# Reading a designed interface on a methyltransferase, one substitution at a time

One aromatic side chain stands out at this site: a phenylalanine on a strand, in a neighbourhood rich in lysines. The target is ribosomal RNA large subunit methyltransferase H from Mesomycoplasma hyopneumoniae, an enzyme that methylates ribosomal RNA. The binder is a small designed protein of 93 residues.

Target sequence: MKISIISFGSSPREWLGLYKKEINKIKQFKYQIEFINLSEHSQENIELKKMLETKDILQKIPKNSSCYLFTERGKTVTSKEFSQLLNFSNICFIIGGSYGVDEKLIAKSRPDIGFLSFGKLTFAHKIFKLIVLEQIYRGFSIKFNRKYHHAD

Starting binder sequence: GARKEFEKDGVEVEIEVFLDDDFIEVTVSDDENGLQVMKWVSNLDDDELDEVRDTMKDAVRDAVRKNAPEEEREEIRDELIEEVEEIIEELKN

The phenylalanine is Phe35 of the target. Its strand runs through Gln32, Glu34, Asn37 and Ser39, and a nearby helix carries Leu16, Lys20 and Lys27. What should a binder place against such a mixture of grease and positive charge?

Nothing here is measured in a laboratory: the structures are computed, and so is each effect, judged by how favourably a structure prediction model rates the interface. Each trial alters the current lead, which at first is the starting design. The model does not place that design on the target with any certainty, so the earliest trials can be read only through general chemistry.

## The binder's fourth strand

Problem: Binder residue Gln36 lies in the fourth strand and Asp58 in the first helix. The trial makes Q36I and D58F, replacing a polar and an acidic side chain with greasy ones. Does the extra grease help?

Solution: With Q36I and D58F, the design scores below the starting design, which remains the current lead. Neither version has a dependable pose, so no contact explains the drop. One possible reason is that both substitutions give up polarity on a target with many polar and charged groups.

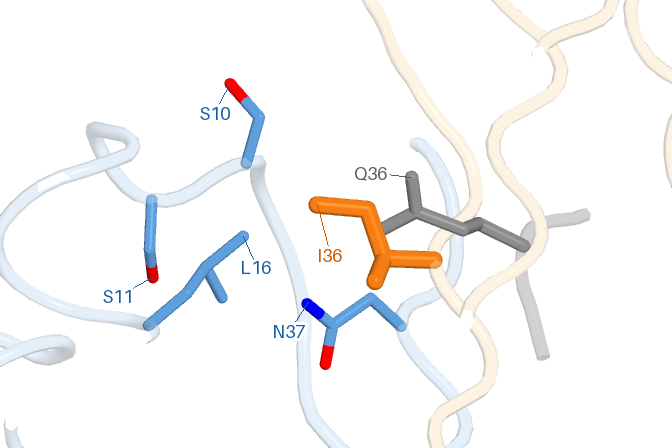
Close-up of Q36I, with the old side chain in gray, the new one in orange and target residues including Leu16 and Asn37 in blue. The close-ups each come from a single predicted structure, whose polar contacts are dashed; the discussion ignores those that don't recur across predictions.

Problem: The next trial goes the other way in the same strand. V37N and M38S make two greasy positions polar, while E48T removes an acid from the first helix. Is a more polar strand better?

Solution: V37N, M38S and E48T together are predicted to bind worse, and the lead does not change. The model again gives no reliable contacts before or after. The loss of greasy surface and of a negative charge could both matter, but the trial cannot separate them.

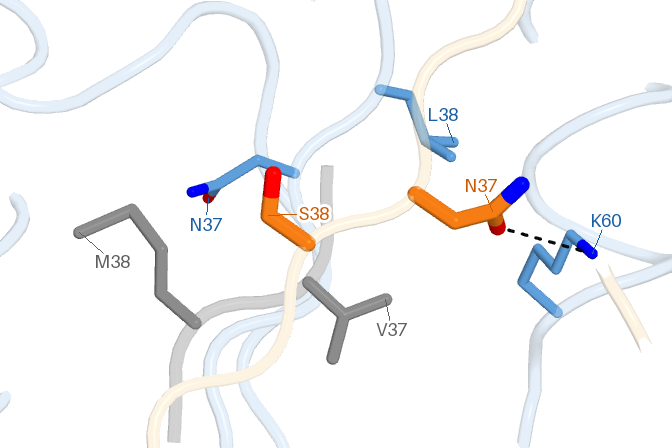
Close-up of V37N and M38S, with the old binder laid onto the new pose and target residues Asn37, Leu38 and Lys60 drawn.

## Position 23 and its surroundings

Problem: Asp22 sits in a loop, and Phe23 follows it at the start of the third strand. The trial makes D22S and F23I, so an acid becomes a small hydroxyl and an aromatic ring becomes a branched aliphatic chain. Can the design spare both?

Solution: For D22S with F23I, predicted binding is reduced, and the starting design stays in the lead. There is no trustworthy pose to consult. Chemically, the pair loses a negative charge and a ring at once, and either might count.

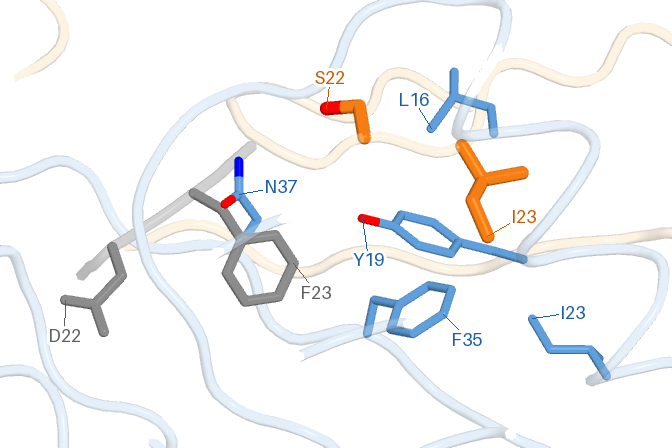
Close-up of D22S and F23I, with the old binder laid onto the new pose and target residues including Leu16, Ile23 and Phe35 drawn.

Problem: The same two positions now become D22A and F23S. Alanine is small and uncharged; serine is small and polar. Does trimming both side chains work any better?

Solution: D22A and F23S bring a predicted loss, and the lead is kept. Contacts remain undefined on both sides of the comparison. As in the previous trial, both the acid and the ring are gone, which fits the result without proving which one matters.

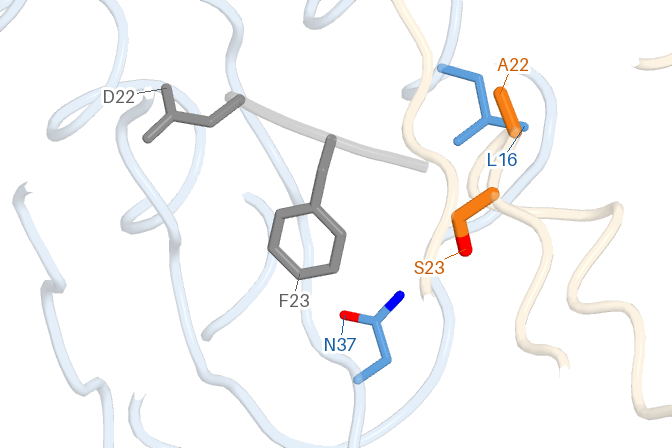
Close-up of D22A and F23S, with the old binder laid onto the new pose and target residues Leu16 and Asn37 drawn.

Problem: This time position 23 keeps a ring. The trial makes F23H, along with G34S and L35Q in the fourth strand, so the region becomes more polar overall. What does that cost?

Solution: F23H, G34S and L35Q leave predicted binding essentially unchanged, so the starting design is retained. No settled pose shows how the three balance out. Histidine does keep an aromatic ring at position 23, unlike isoleucine or serine, but the other two substitutions prevent a firm conclusion.

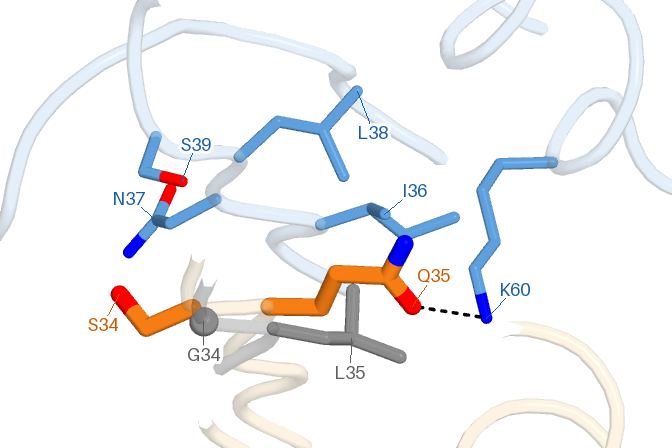
Close-up of G34S and L35Q, with target residues including Asn37, Leu38 and Lys60 drawn.

## The loop around position 42

Problem: Ser42 lies in the loop between the fourth strand and the first helix, and Glu51 lies in that helix. The trial makes S42G and E51L, removing a hydroxyl and turning an acid greasy. Does this suit a surface rich in lysine?

Solution: The version with S42G and E51L scores below the current lead and is set aside. Its contacts cannot be read with confidence. Losing the negative charge of Glu51 near a positively charged surface is a plausible cause, though S42G may share in it.

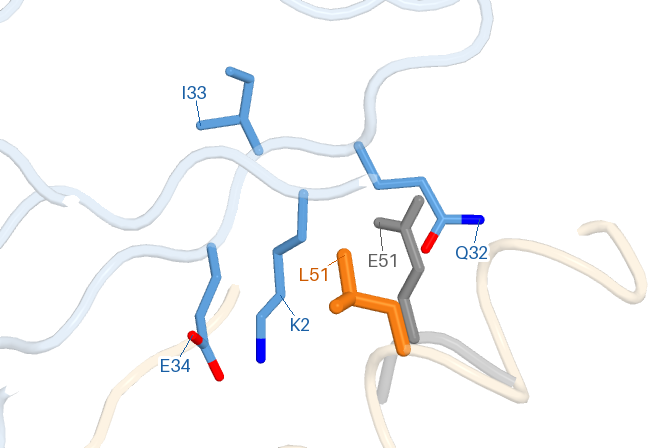
Close-up of E51L, with the old binder laid onto the new pose and target residues Lys2, Gln32, Ile33 and Glu34 drawn.

Problem: Position 42 now gains a charge instead, through S42D. N33G, in the fourth strand, goes with it and removes a polar side chain. How does an acid in this loop fare?

Solution: N33G and S42D are predicted to bind better, and this design becomes the current lead. Contacts now come into view: Asp42 forms a salt bridge with target Lys27, while Gly33 only grazes Ser39. Opposite charges offer a natural reading, but N33G arrives in the same step and may contribute.

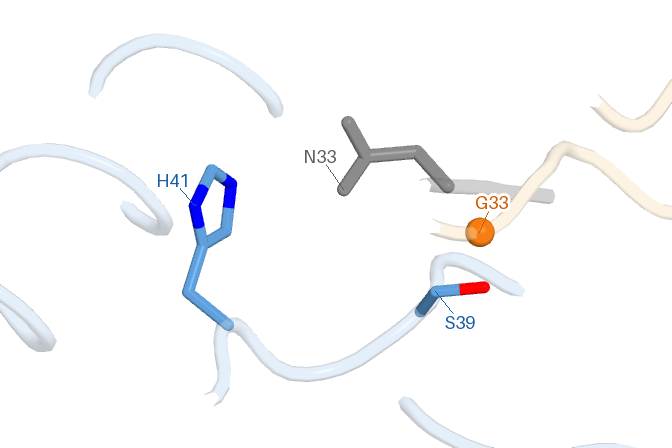
Close-up of N33G, with target residues Ser39 and His41 drawn.

## Strand positions 36 and 39

Problem: With a pose to consult, the next trial returns to Gln36 and makes Q36R, a longer and positively charged side chain. T55S, in the first helix, trims one methyl group. Can the strand take the arginine?

Solution: Q36R with T55S scores far below the current lead, which stands. In the lead, Gln36 pairs with target Asn37 backbone to backbone and makes a further hydrogen bond to it, whereas Thr55 has no lasting contact. In the variant, the model loses its confident placement. Arginine lacks glutamine's neutral amide, as isoleucine did, and this may be what Asn37 misses.

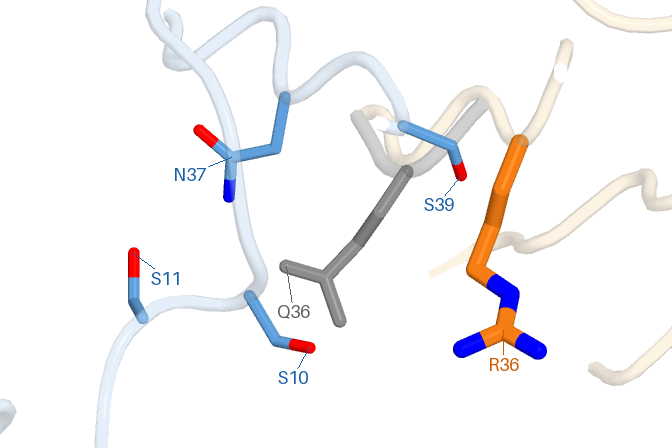
Close-up of Q36R, with the variant laid onto the earlier design's pose and target residues including Asn37 and Ser39 drawn.

Problem: Q36R is tried again, now beside F23Y, which adds a hydroxyl to the ring at position 23. Does a different partner change the picture?

Solution: Predicted affinity is much lower with F23Y and Q36R, and the lead is unchanged. Phe23 makes only slight contact with target Arg13 and Leu16 beforehand, while Gln36 holds its bonds to Asn37. The variant has no clear pose. Q36R is common to both large losses, which makes it the likelier cause, not yet the proven one.

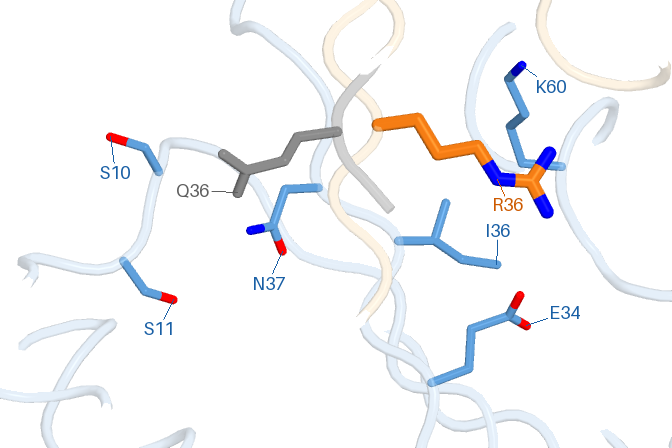
Close-up of Q36R, with target residues including Glu34, Asn37 and Lys60 drawn.

Problem: What happens when F23Y and T55S appear without the arginine? The trial combines them with L35M, which swaps one greasy side chain in the fourth strand for a more flexible one.

Solution: F23Y, L35M and T55S together give a predicted gain and form the new current lead. Tyr23 now rests against Leu16, Met35 reaches Leu38 as well as Lys60, and Ser55 hydrogen-bonds to Glu34. Elsewhere, Asp20 gains a salt bridge with Arg13. Lys39 of the binder trades its salt bridge with Glu34 for a hydrogen bond and packing at Gln32, and moves away from the like charge of Lys2; Asp42 loses its bridge to Lys27. The added greasy contact may help, but no single substitution can claim the gain.

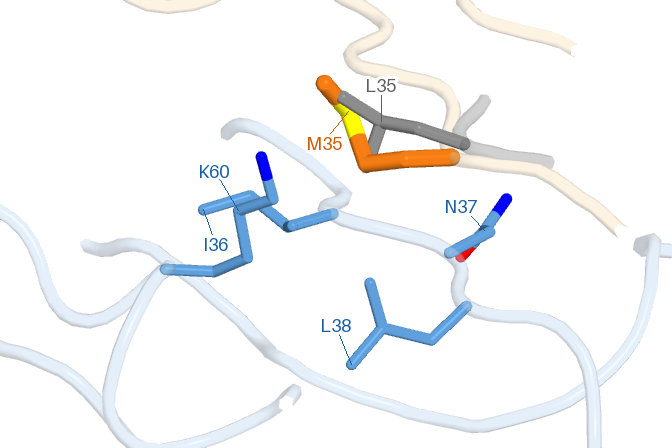
Close-up of L35M, with target residues Ile36, Asn37, Leu38 and Lys60 drawn.

Problem: Position 36 receives arginine once more. Q36R is joined by V28G, in the third strand, and by K39M, which replaces a charged side chain in the fourth strand with a neutral, flexible one. Is the new lead more tolerant?

Solution: It is not: V28G, Q36R and K39M score far below it, and the lead stays. Val28 has no steady contact to lose, but Gln36 gives up its bonds to Asn37, and Lys39 its hydrogen bond to Gln32 and its packing on Gln32 and Glu34. The pose dissolves again. Losing glutamine's neutral amide remains a reasonable explanation, though K39M still needs a test of its own.

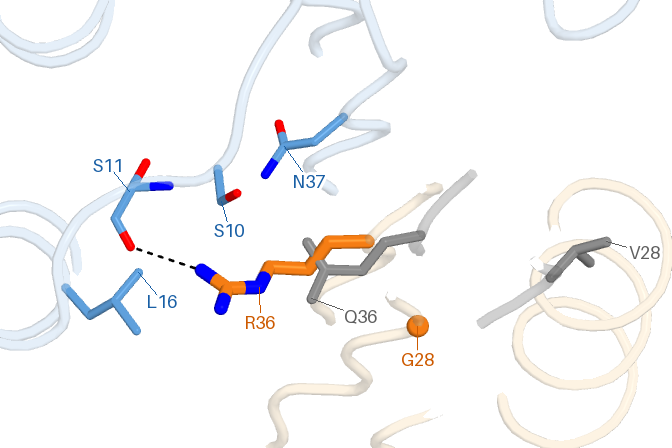
Close-up of V28G and Q36R, with target residues including Leu16 and Asn37 drawn.

Problem: K39M now returns without the arginine, paired with V11D in the second strand. How does methionine do at position 39?

Solution: V11D and K39M bring a large predicted gain, and the design takes over as current lead. Residue 11 touches nothing lasting on the target before or after. Met39 gives up the hydrogen bond to Gln32 but still packs against Gln32 and Glu34. Val37 now meets Ile36, Asp42 regains its salt bridge with Lys27, and Glu51 hydrogen-bonds to the backbone of Met1. In exchange, Asp42 loses its packing on Lys20, and the backbone hydrogen bonds from Asn43 to Lys27 and from Glu48 to Gln32 disappear. A neutral side chain may simply suit a lysine-rich site better than another lysine, although V11D could act indirectly.

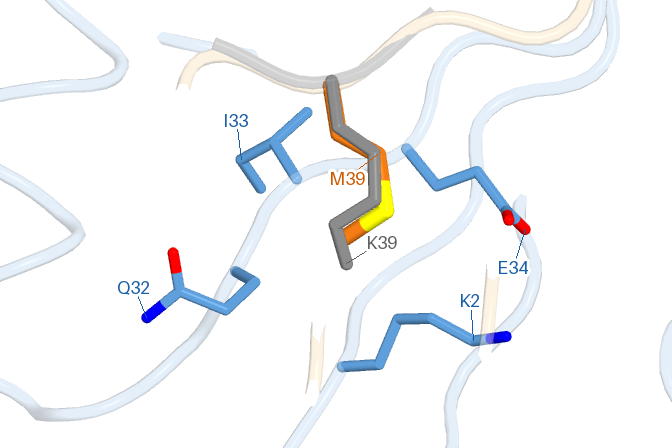
Close-up of K39M, with target residues Lys2, Gln32, Ile33 and Glu34 drawn.

## The loop and helix near the lysines

Problem: The trial makes L44M in the loop, with E48Q and E51K in the first helix. One acid is neutralised and the other has its charge reversed. Are those charges needed?

Solution: L44M, E48Q and E51K are predicted to bind worse, so the lead holds. Glu48 had a salt bridge with Lys30, but Gln48 makes only faint contact with Lys27 and Gln32. Glu51 had a hydrogen bond to the backbone of Met1, and Lys51 merely brushes that residue. Met44 keeps Lys27 but lets go of Gln32. The lost negative charge is the simplest explanation, shared among three changes.

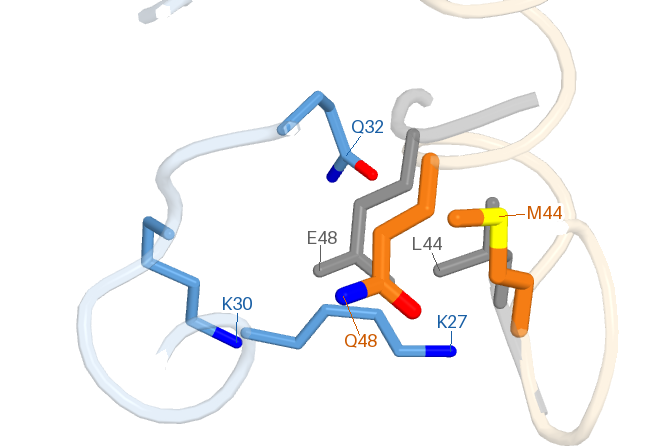
Close-up of L44M and E48Q, with target residues Lys27, Lys30 and Gln32 drawn.

Problem: Asp42 now forms salt bridges with both Lys20 and Lys27, and its backbone hydrogen-bonds to Lys27. The trial removes the side chain with D42G and adds a methyl group in the helix with S55T. How much is lost?

Solution: With D42G and S55T, predicted binding is unchanged, and the lead is kept. Gly42 barely meets Lys27, and Thr55 exchanges a hydrogen bond to Lys2 for packing on Glu34. Asp22 also lets go of Lys20, and Val37 of Ile36. Meanwhile, Tyr23 gains hydrogen bonds to the backbones of Leu16 and Lys20 and packs on Phe35. These gains may offset the losses, but the contacts do not settle it.

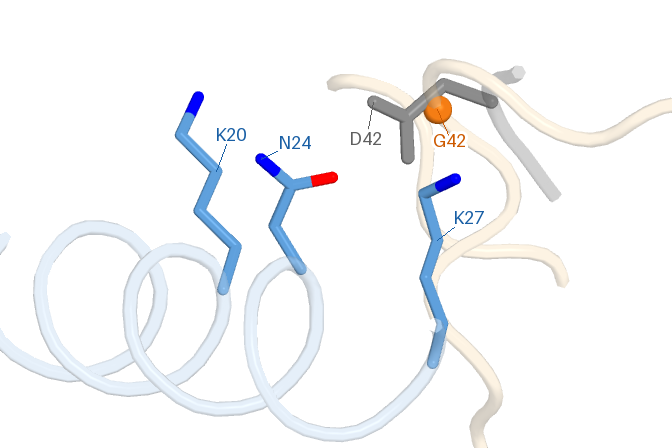
Close-up of D42G, with target residues Lys20, Asn24 and Lys27 drawn.

Problem: The loop is altered again, with D42P putting a rigid, uncharged residue at position 42 and L44Q turning a greasy side chain polar. Does the interface adapt this time?

Solution: D42P and L44Q lead to reduced predicted binding, and the lead survives. Pro42 has no steady contact, while Gln44 replaces packing on Lys27 and Gln32 with a hydrogen bond to Gln32. Asp22 loses its hold on Lys20, and Trp40 its packing on Leu16. New contacts from Asp21 to Arg13, and from Tyr23 to Phe35 and the backbone of Leu16, do not make up the difference. Less greasy contact may be part of the cause.

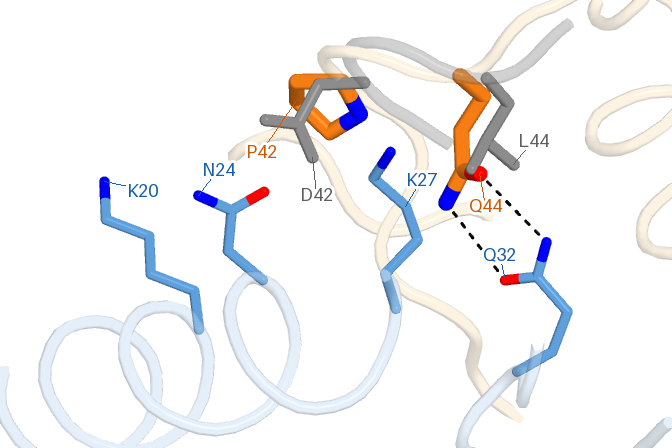
Close-up of D42P and L44Q, with target residues Lys20, Asn24, Lys27 and Gln32 drawn.

Problem: Asp22 packs on Lys20 and forms a salt bridge with it, while Met39 covers Gln32 and Glu34. The trial makes D22A and M39L. Both new side chains are uncharged, and leucine is about as greasy as methionine. Is that close enough?

Solution: The design with D22A and M39L scores far below the current lead, which is retained. Ala22 still packs on Lys20 but cannot form the salt bridge, and Leu39 keeps Glu34 but not Gln32. The bridge between Asp42 and Lys27 goes too. Lost charge pairing with the lysines is a likely factor, though the share due to leucine is unknown.

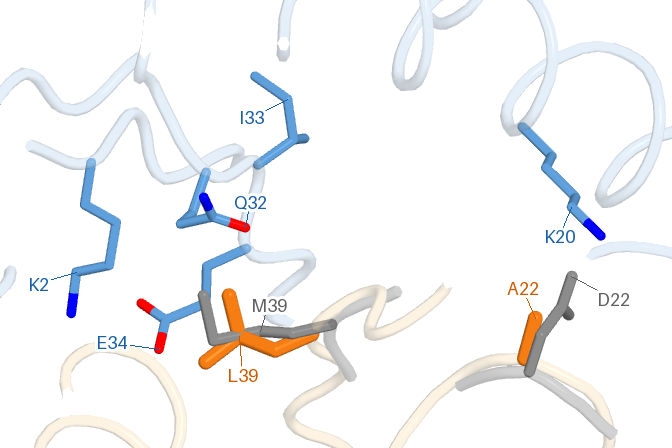
Close-up of D22A and M39L, with target residues including Lys20, Gln32 and Glu34 drawn.

The overall best is therefore the design that gained V11D and K39M, built on the earlier N33G, S42D, F23Y, L35M and T55S. It scores far above the starting design, and its modelled interface is confident.

Final binder sequence: GARKEFEKDGDEVEIEVFLDDDYIEVTVSDDEGGMQVMMWVDNLDDDELDEVRDSMKDAVRDAVRKNAPEEEREEIRDELIEEVEEIIEELKN

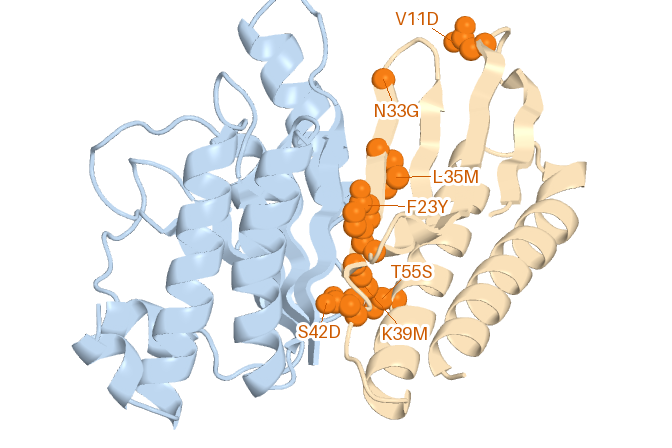
The whole final complex, with the target in pale blue, the binder in pale orange and the side chains that differ from the start as orange spheres.

## What this target wants from a binder

The predictions favor a strand that pairs with the target's own strand from Phe35 to Ser39. Position 36 carries the clearest lesson: keep glutamine beside Asn37. Arginine there accompanies a large loss three times, while F23Y, T55S and K39M, each present in one of those failures, all recur in designs that improve.

Around it, the strand favors greasy side chains: Met35 by Lys60, Val37 by Ile36, Met38 on Phe35, and Trp40 across Leu16, Lys20, Ile23 and Phe35. Trp40 is never substituted, so its importance is inferred from contacts alone. At position 39, neutral, flexible methionine looks better than lysine, and leucine is doubtful. Position 23 appears to want an aromatic ring, with tyrosine in the best design.

The lysines call for acids. Asp22 faces Lys20 and Glu48 faces Lys30, while Glu51 reaches the backbone of Met1; every trial that removes one of these acids scores lower, always alongside other changes. Asp42 pairs with Lys20 and Lys27, yet glycine with S55T does equally well, so that acid looks helpful rather than essential. Leu44 is best left greasy, and position 55 accepts a small hydroxyl residue, either serine or threonine.

What to avoid, on these predictions, is arginine at position 36, the loss of acids facing the lysines, and polar replacements in the greasy part of the strand.